# Side-chain recognition between a minibinder and a glutaredoxin domain

The target is a glutaredoxin domain-containing protein from Gemmataceae.

Target sequence: MANGIEWMYDRKQCTTCKRTRAFLESVACQVSESVESSKTRFPPEQAYALLEGITKLIATKGKKVLTFDLTAGRPDEETLKSVMIGPSGNLRAPTVKVGTTMMVGFDEAAYKELLDVA

Starting binder sequence: GPPELSDEEVKNAFDGFIAALDNEEEAEFEKNKRILRGASREQLAKLKKKNPEDFAVFRKIMAAS

Predicted structure:
């Protein structure tokens, strides 16, 4: 049974977001709340505030998928910025929250694991 | 005259430009950059009013080009 996405930061004209939405449709994943990044910015301080209640952060960086365990404390701001914030100074899209996990960027294998799909 | 870009095409290319920048999508970045070179002064002014922070990023990048 696929988990639903509780919160999604999305951008309509983002190629990565289009791939993400196509994947979510293919597994019939529901999204409870969606925020359009072209209308709402999350600069660093506000982006880090979204980590409230999050125990695990997964982020794509180039071709790598990095995982951070937040239960022992957050990485420093330099690390968070390097994986969460794009050159525009805004939170990268797509970004999703599922339970206490936040995923920044898109990676199909990571999404399958996050959403508990075969 | 030749067909001009619609306001919607300019808005979409601008949104795509910023997204491609943030996700290091080189091909999409260059595609949208080329489209935006065709935007009118009036269309660029609309983008600036709607999203001044993203527009400032766009301006820095285009000036460096």
């Amino acid at each position: 049974m696929a988990n639903g996405i509780e919160w999604m930061y999305d951008r309509k004209q983002c190629t990565t977001c289009k791939r993400t939405r196509a994947f979510l449709e293919s597994v019939a994943c529901q999204v409870s709340e969606s925020v359009e990044s072209s209308k709402t910015r999350f600069p660093p301080e506000q982006a880090y505030a979204l980590l409230e209640g999050i125990t695990k952060l997964i982020a794509t960086k180039g071709k790598k998928v990095l995982t951070f365990d937040l239960t022992a404390g957050r990485p420093d701001e330099e690390t968070l910025k390097s994986v969460m914030i794009g050159p525009s100074g805004n939170l990268r899209a797509p970004t999703v929250k599922v339970g206490t996990t936040m995923m920044v960027g898109f990676d199909e294998a990571a999404y399958k694991e996050l959403l508990d799909v075969a | 005259g030749p067909p001009e870009l619609s306001d919607e095409e300019v808005k979409n290319a601008f949104d795509g430009f910023i997204a491609a920048l943030d996700n290091e999508e080189e091909a999409e970045f260059e595609k949208n950059k080329r489209i935006l070179r065709g935007a009118s002064r009036e269309q660029l002014a609309k983008l600036k009013k709607k999203n001044p922070e993203d527009f400032a990023v766009f301006r820095k990048i285009m000036a460096a080009s």

Every structure and outcome here is a computed prediction rather than an experimental measurement.

## Mutant 1: binder Asn12 and Asp15

When aspartate is introduced in place of Asn12 and threonine in place of Asp15, the predicted complex is weaker. The starting design remains the current lead.

Both mutations lie in helix 1, and both positions still touch the target's Gln13. Threonine rests against the target's Arg11 but cannot reproduce aspartate's salt bridge to it, a plausible cost of this pair.

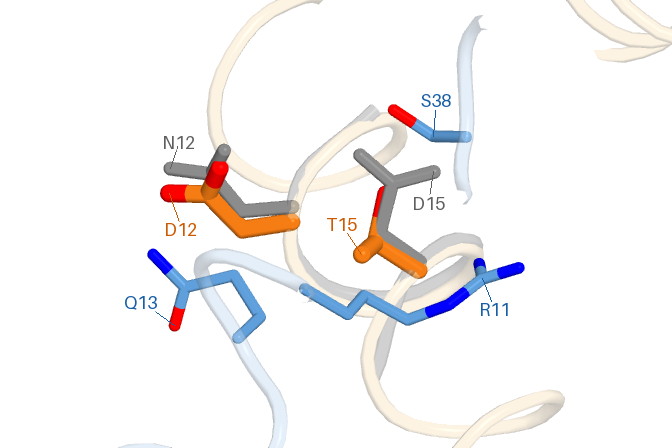
Aspartate in place of Asn12 and threonine in place of Asp15 near target Arg11, Gln13 and Ser38, with old side chains gray, new ones orange and target residues blue. Throughout, dashed lines are the polar contacts of just the one model drawn; only those that persist from model to model count as bonds in the text.

## Mutant 2: binder Asp15 and Leu21

The binder with methionine in place of Asp15 and tryptophan in place of Leu21 is expected to bind far less avidly than the current lead.

Met15 touches target Gln13 and Ser38, but the salt bridge to target Arg11 gives way to a hydrogen bond from the binder's backbone. Trp21 extends leucine's contact with target Pro87 to Ser88. The added packing seems not to repay the lost charge, though the indole's bulk may also cost something.

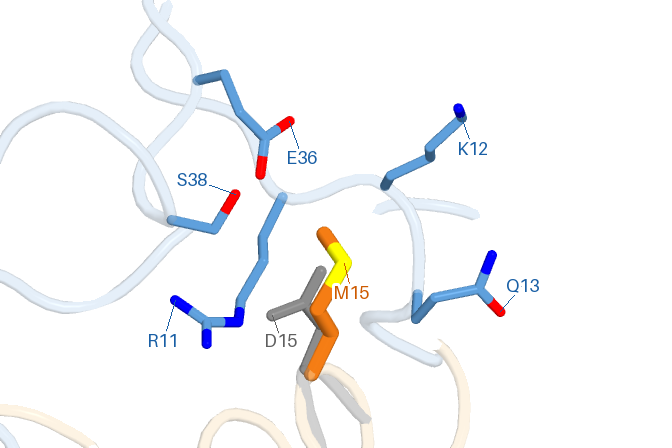
Methionine in place of Asp15, with target Arg11, Gln13, Glu36 and Ser38.

## Mutant 3: binder Glu8

What glutamine in place of Glu8 produces is essentially unaltered predicted binding, and the current lead stays.

Neither side chain at this helix 1 position makes lasting contact with the target, which probably explains why the charge is dispensable.

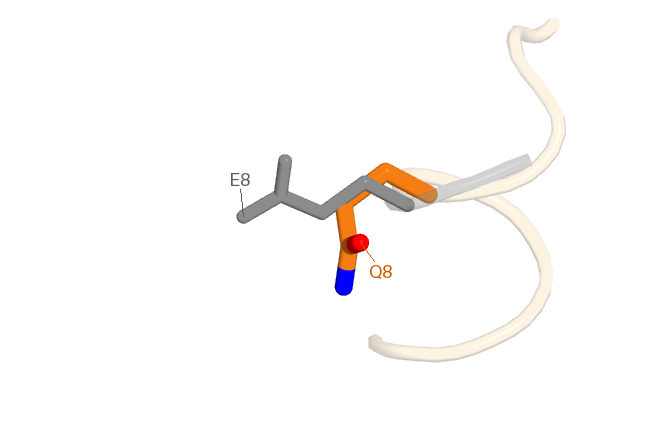
Glutamine in place of Glu8, with no target residue near enough to draw.

## Mutant 4: binder Asn23

With phenylalanine in place of Asn23, the modelled complex is much weaker.

The asparagine, in helix 1, hydrogen-bonds to the backbone of target Ala93. An aromatic ring cannot supply that bond and needs more room. Either defect could explain why the mutant has no reliable placement on the target.

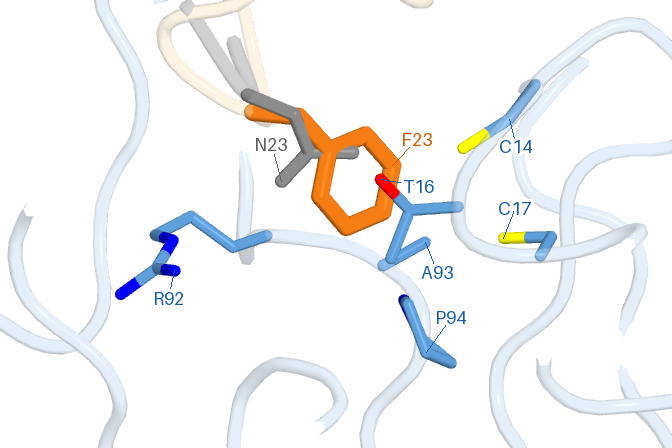
Phenylalanine in place of Asn23, with target Cys14, Thr16, Arg92 and Ala93.

## Mutant 5: binder Ile18

The binder with serine in place of Ile18 is predicted to bind far less avidly than the current lead.

Isoleucine lies against target Arg11, whereas Ser18 offers it only a backbone hydrogen bond. The binder shifts: its Asp22 finds target Arg11, Ser37 and Arg41, while its Asn12 and Asp15 lose their packing on target Gln13, and the Asp15 salt bridge breaks. Hydrophobic bulk against the arginine apparently holds helix 1 in register.

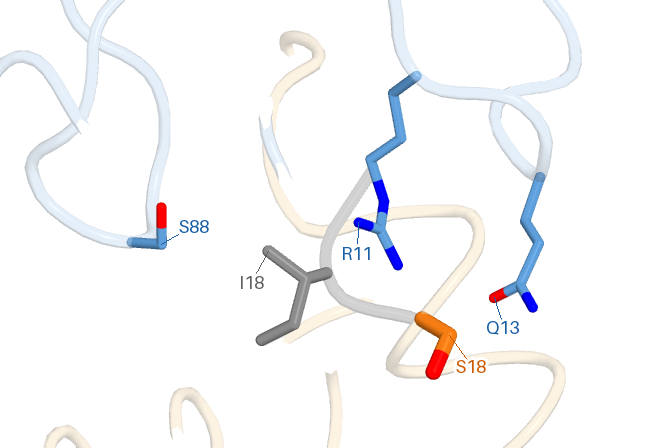
Serine in place of Ile18, with target Arg11, Gln13 and Ser88.

## Mutant 6: binder Gly16

Alanine in place of Gly16 produces tighter predicted binding, and this mutant becomes the current lead.

Glycine only grazes target Gln13, while alanine's methyl group settles against it. Alanine also favors helical structure, so the gain may combine closer packing with a steadier helix 1.

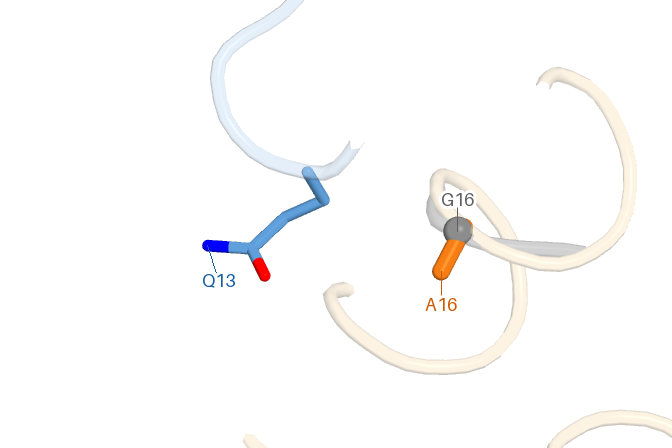
Alanine in place of Gly16, with target Gln13.

## Mutant 7: binder Ala16 and Glu53

When glycine returns in place of Ala16, along with glutamine in place of Glu53, the computed complex is weaker.

Position 16 loses its snug contact with target Gln13, and binder Asp15 loses a backbone hydrogen bond to target Arg11. In helix 4, Gln53 keeps glutamate's packing against target Arg41 and adds a hydrogen bond. Given mutant 6, removing the methyl group could account for the decline.

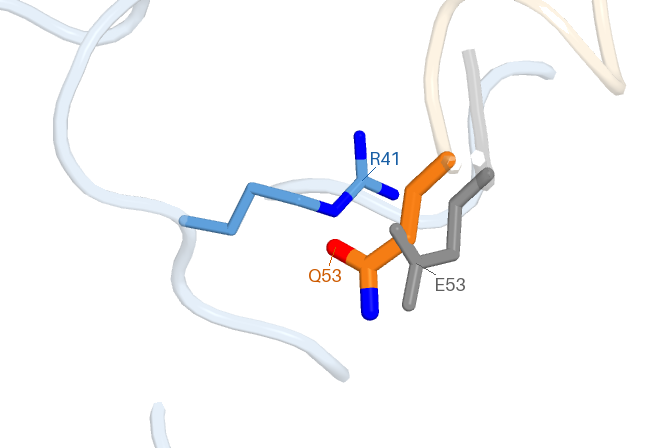
Glutamine in place of Glu53, with target Arg41.

## Mutant 8: binder Ala16 and Asp54

The binder with valine in place of Ala16 and leucine in place of Asp54 should, by prediction, bind far less avidly than the current lead.

Although larger, valine only brushes target Gln13, and its branching suits a helix poorly. Leu54, in helix 4, touches target Arg41 but forfeits aspartate's salt bridge. Binder Glu25 also loses its salt bridge to target Arg19, suggesting a disturbance beyond the mutated sites.

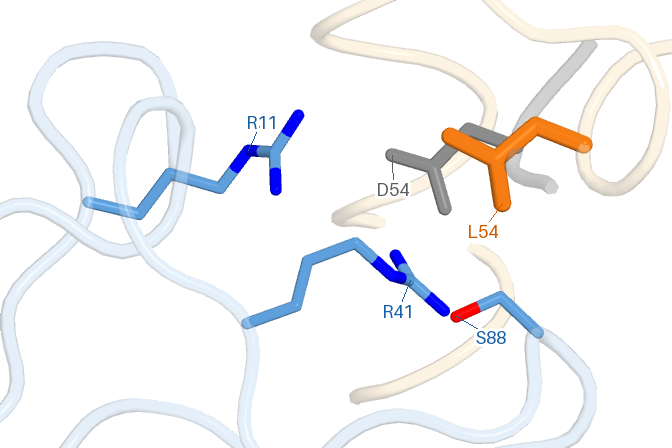
Leucine in place of Asp54, with target Arg11, Arg41 and Ser88.

## Mutant 9: binder Asp22 and Glu53

What tyrosine in place of both Asp22 and Glu53 produces is much weaker predicted binding.

Asp22, in helix 1, nestles against the target's Gly86–Ser88 loop, hydrogen-bonding to the backbone and side chain of Ser88. Glu53 lies against target Arg41. The mutant has no dependable bound arrangement, perhaps because a large ring cannot copy aspartate's close polar fit.

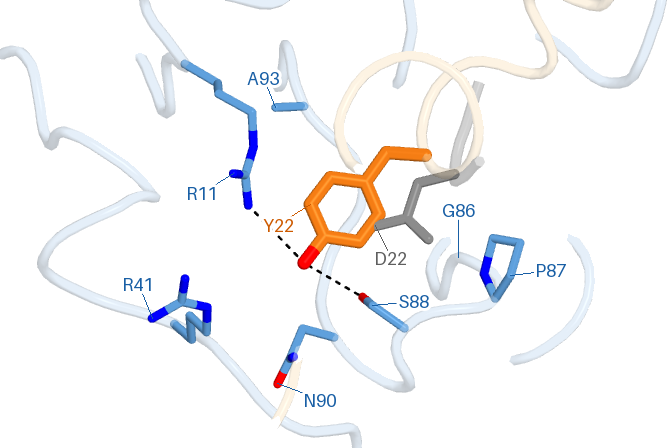
Tyrosine in place of Asp22, with target Gly86, Pro87, Ser88 and their neighbors.

## Mutant 10: binder Asp22 and Glu53

When tyrosine in place of Asp22 is paired with aspartate in place of Glu53, the predicted complex is much weaker.

Position 53, beside target Arg41, now keeps its charge, yet the binder again cannot be placed with confidence. Suspicion falls on the shared Tyr22 and its lost bonds to target Ser88, although that mutation is never tested alone.

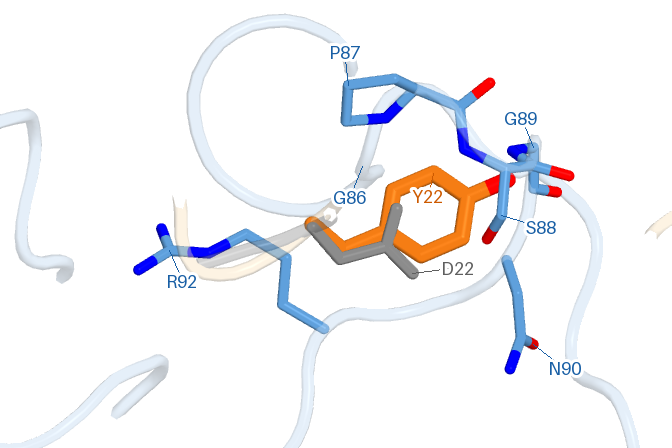
Tyrosine in place of Asp22, laid onto the earlier design's pose, with target Gly86, Pro87, Ser88 and Arg92.

## Mutant 11: binder Ala19 and Lys49

The binder with serine in place of Ala19 and glutamate in place of Lys49 is expected to bind less avidly than the current lead.

Serine, in helix 1, touches target Cys14 as alanine does, and position 49 in helix 3 has no lasting target contact either way. Binder Asp15 loses its backbone bond to target Arg11, but the contacts otherwise explain little.

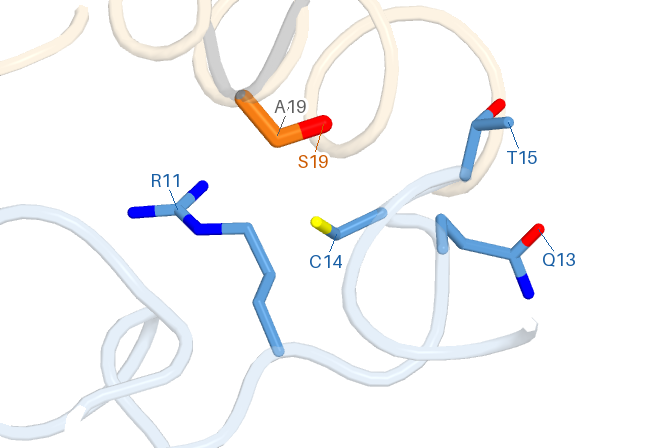
Serine in place of Ala19, with target Arg11, Gln13, Cys14 and Thr15.

## Mutant 12: binder Ala16 and Glu25

Leucine in place of Ala16, together with arginine in place of Glu25, produces much weaker modelled binding.

From its loop, Glu25 hydrogen-bonds to target Thr16 and forms a salt bridge with target Arg19. Arginine would bring like charges together there, while leucine may crowd target Gln13. No trustworthy complex emerges to tell these explanations apart.

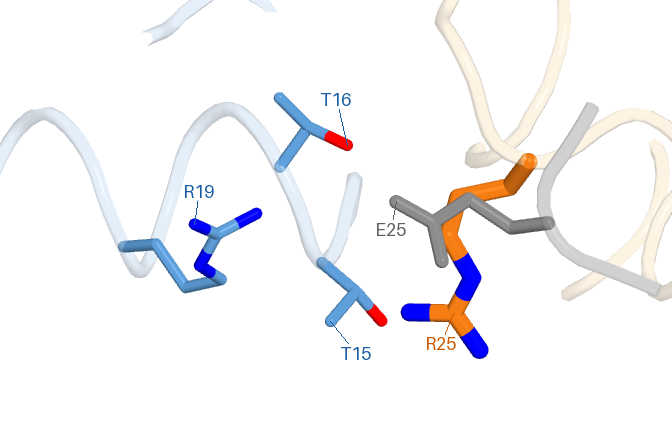
Arginine in place of Glu25, with target Thr15, Thr16 and Arg19.

## Mutant 13: binder Ala16 and Leu21

When threonine is introduced in place of Ala16 and glutamate in place of Leu21, the computed complex is much weaker.

The binder moves, and position 16 leaves target Gln13 to hydrogen-bond with target Thr15. Glu21 only skims target Pro87, whose nonpolar ring probably suits leucine better. Binder Asp22 also loses contact with target Gly86, so the new polar bonds come with a poorer fit elsewhere.

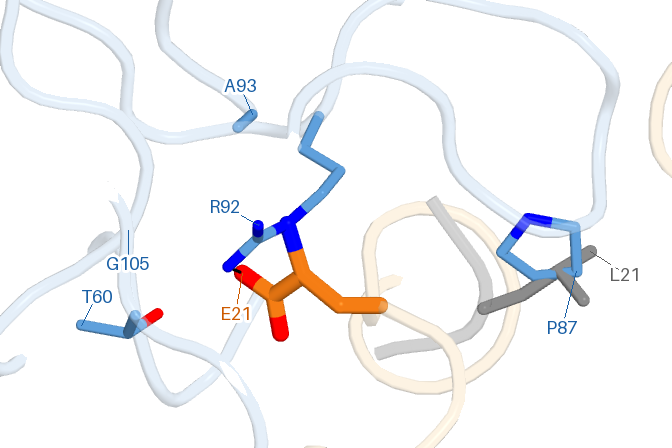
Glutamate in place of Leu21, the old binder laid onto the new pose, with target Pro87, Arg92 and Ala93.

## Mutant 14: binder Asn51

The binder with glutamate in place of Asn51 is predicted to bind less avidly than the current lead.

This loop position goes from grazing target Ser38 to forming a salt bridge with target Arg11. Binder Asp15, however, rearranges: it gains contacts with target Arg11 and Gln13, loses its backbone bond to Arg11 and approaches the like charge of target Glu36. In this setting, those costs may outweigh the new bridge.

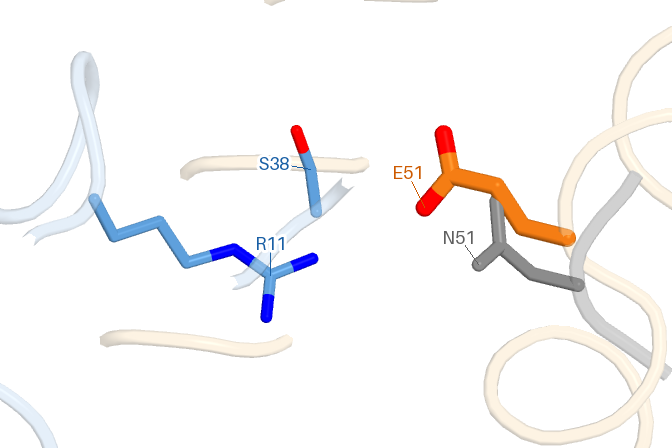
Glutamate in place of Asn51, with target Arg11 and Ser38.

## Mutant 15: binder Asn23 and Val57

What threonine in place of Asn23 and serine in place of Val57 produce is much weaker predicted binding, with no reliable docking position.

Threonine may be too short to copy asparagine's bond to the backbone of target Ala93. Serine removes the nonpolar surface that Val57, in helix 4, sets against target Ser88. Either could be responsible, though mutant 4 already shows position 23 to be sensitive.

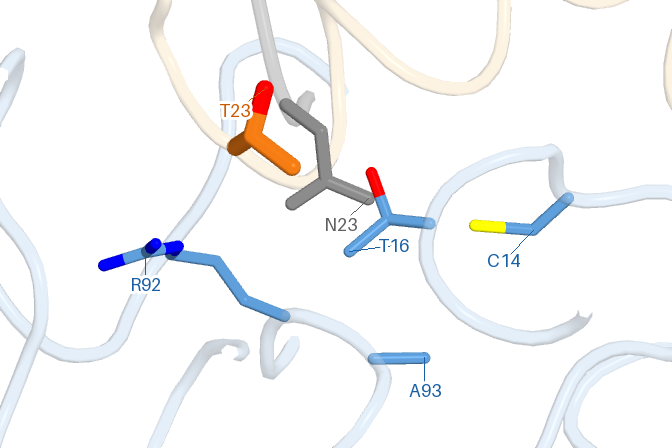
Threonine in place of Asn23, with target Cys14, Thr16, Arg92 and Ala93.

## Mutant 16: binder Glu28 and Asn51

With alanine in place of Glu28 and aspartate in place of Asn51, the modelled complex is much weaker.

Before and after, position 28 in helix 2 only grazes target Thr15, and position 51 only grazes target Ser38. The shorter acid does not bridge to target Arg11 as glutamate does. These faint contacts leave so large a loss unexplained.

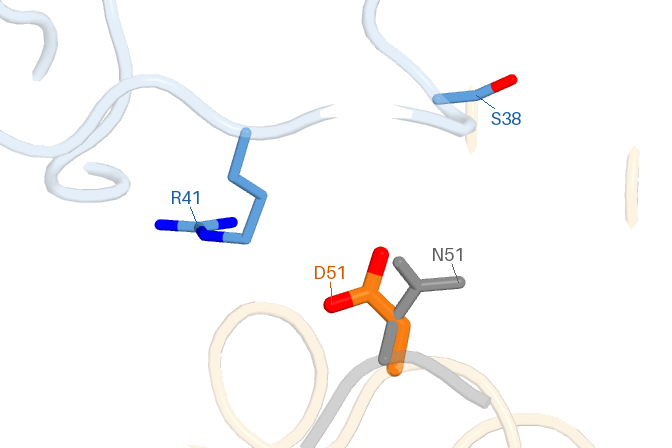
Aspartate in place of Asn51, with target Ser38 and Arg41.

## Mutant 17: binder Ala16 and Asp54

The binder with methionine in place of Ala16 and glycine in place of Asp54 is expected to bind far less avidly than the current lead.

Methionine extends the contact with target Gln13 to Cys14. Glycine gives up the salt bridge to target Arg41, which binder Asn51 and Glu53 now engage, and binder Val57 leaves target Ser88. Glycine may loosen helix 4, but as in mutant 8, losing the acid cannot be separated from enlarging position 16.

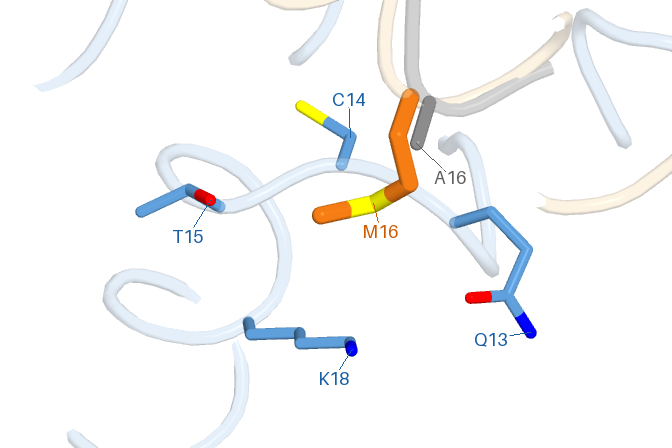
Methionine in place of Ala16, with target Gln13, Cys14, Thr15 and Lys18.

## Mutant 18: binder Arg41 and Asp54

Aspartate in place of the binder's own Arg41, together with glutamate in place of Asp54, produces tighter predicted binding. This mutant becomes the current lead.

In the outgoing lead, Asp54 bridges only to the target's Arg41, whereas the longer glutamate also reaches target Arg11. Binder position 41, in helix 3, has no lasting target contact, but its charge reversal may suit this basic surface from a distance. Either mutation could contribute.

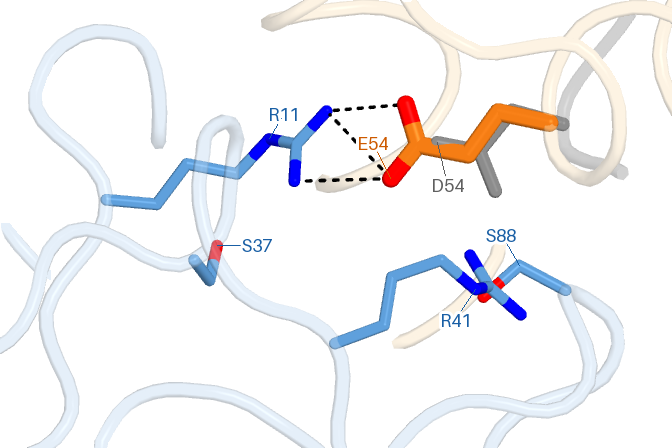
Glutamate in place of Asp54, with target Arg11, Ser37, Arg41 and Ser88.

## Mutant 19: binder Ala19 and Asn51

When glycine is introduced in place of Ala19 and glutamate in place of Asn51, the predicted complex is tighter, and both mutations are kept.

Glycine eases off target Cys14. Glu51 rests against target Ser38 and takes over the bridge to target Arg11 from binder Glu54, which now packs against target Arg41. Binder Asn23 gains a hydrogen bond to target Arg92, while binder Asp22 loses its packing on target Ser88.

Because Glu51 is unfavorable in mutant 14, the gain seems to depend on Gly19, the mutations inherited from mutant 18, or both. Relief of repulsion is an unlikely explanation, since binder Asp15 sits near target Glu36 here too.

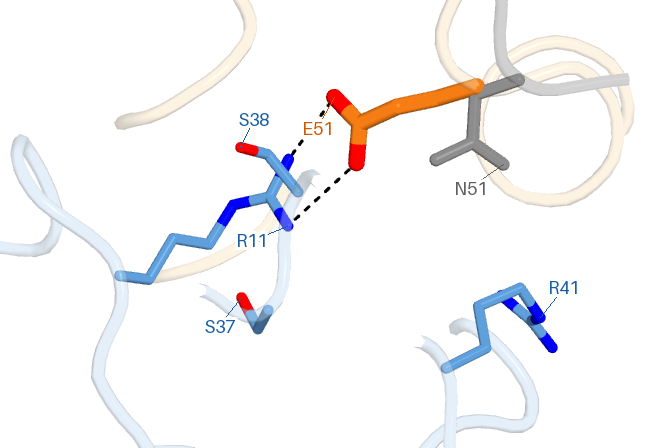
Glutamate in place of Asn51, with target Arg11, Ser37, Ser38 and Arg41.

## The resulting design

Mutant 19 is the best design overall, carrying Ala16, Gly19, Asp41, Glu51 and Glu54. Its interface is modelled with confidence, and its predicted binding is far stronger than that of the starting design.

Final binder sequence: GPPELSDEEVKNAFDAFIGALDNEEEAEFEKNKRILRGASDEQLAKLKKKEPEEFAVFRKIMAAS

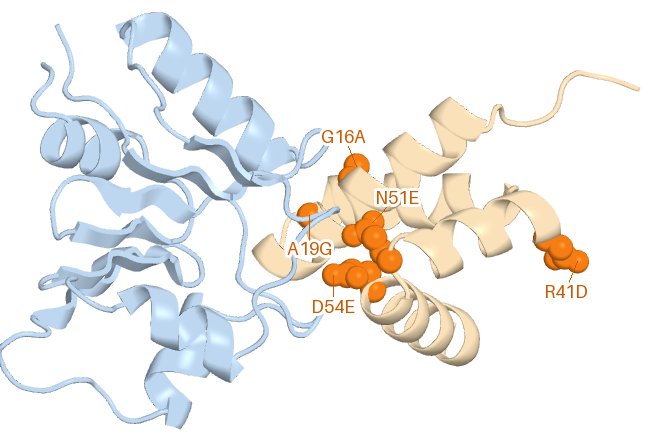
The final complex, with the target pale blue, the binder pale orange and side chains that differ from the start as orange spheres.

## What this target asks of a binder

The predictions favor acidic side chains facing the target's arginines: binder Asp15 at Arg11, Glu25 at Arg19 and Glu54 at Arg41. Binder Glu51 can join them at Arg11, but appears helpful only alongside the other retained mutations. Compact polar groups suit the target's loops, with binder Asp22 bonding to Ser88 and binder Asn23 to Arg92 and the Ala93 backbone.

Nonpolar support comes from binder Ile18 on target Arg11, Leu21 on target Pro87 and Val57 on target Ser88. Small residues are favored where helix 1 passes target Gln13 and Cys14, with alanine at position 16 and, in the final combination, glycine at 19.

The predictions discourage aromatic rings at binder positions 22 and 23, serine at 18, anything larger than alanine at 16, and loss of the acids at 15, 25 or 54. Only the effects of alanine at 16, serine at 18 and phenylalanine at 23 are isolated among these preferences, and the rest lean on paired mutations and modelled contacts. Even a new salt bridge is favored only when the surrounding side chains accommodate it.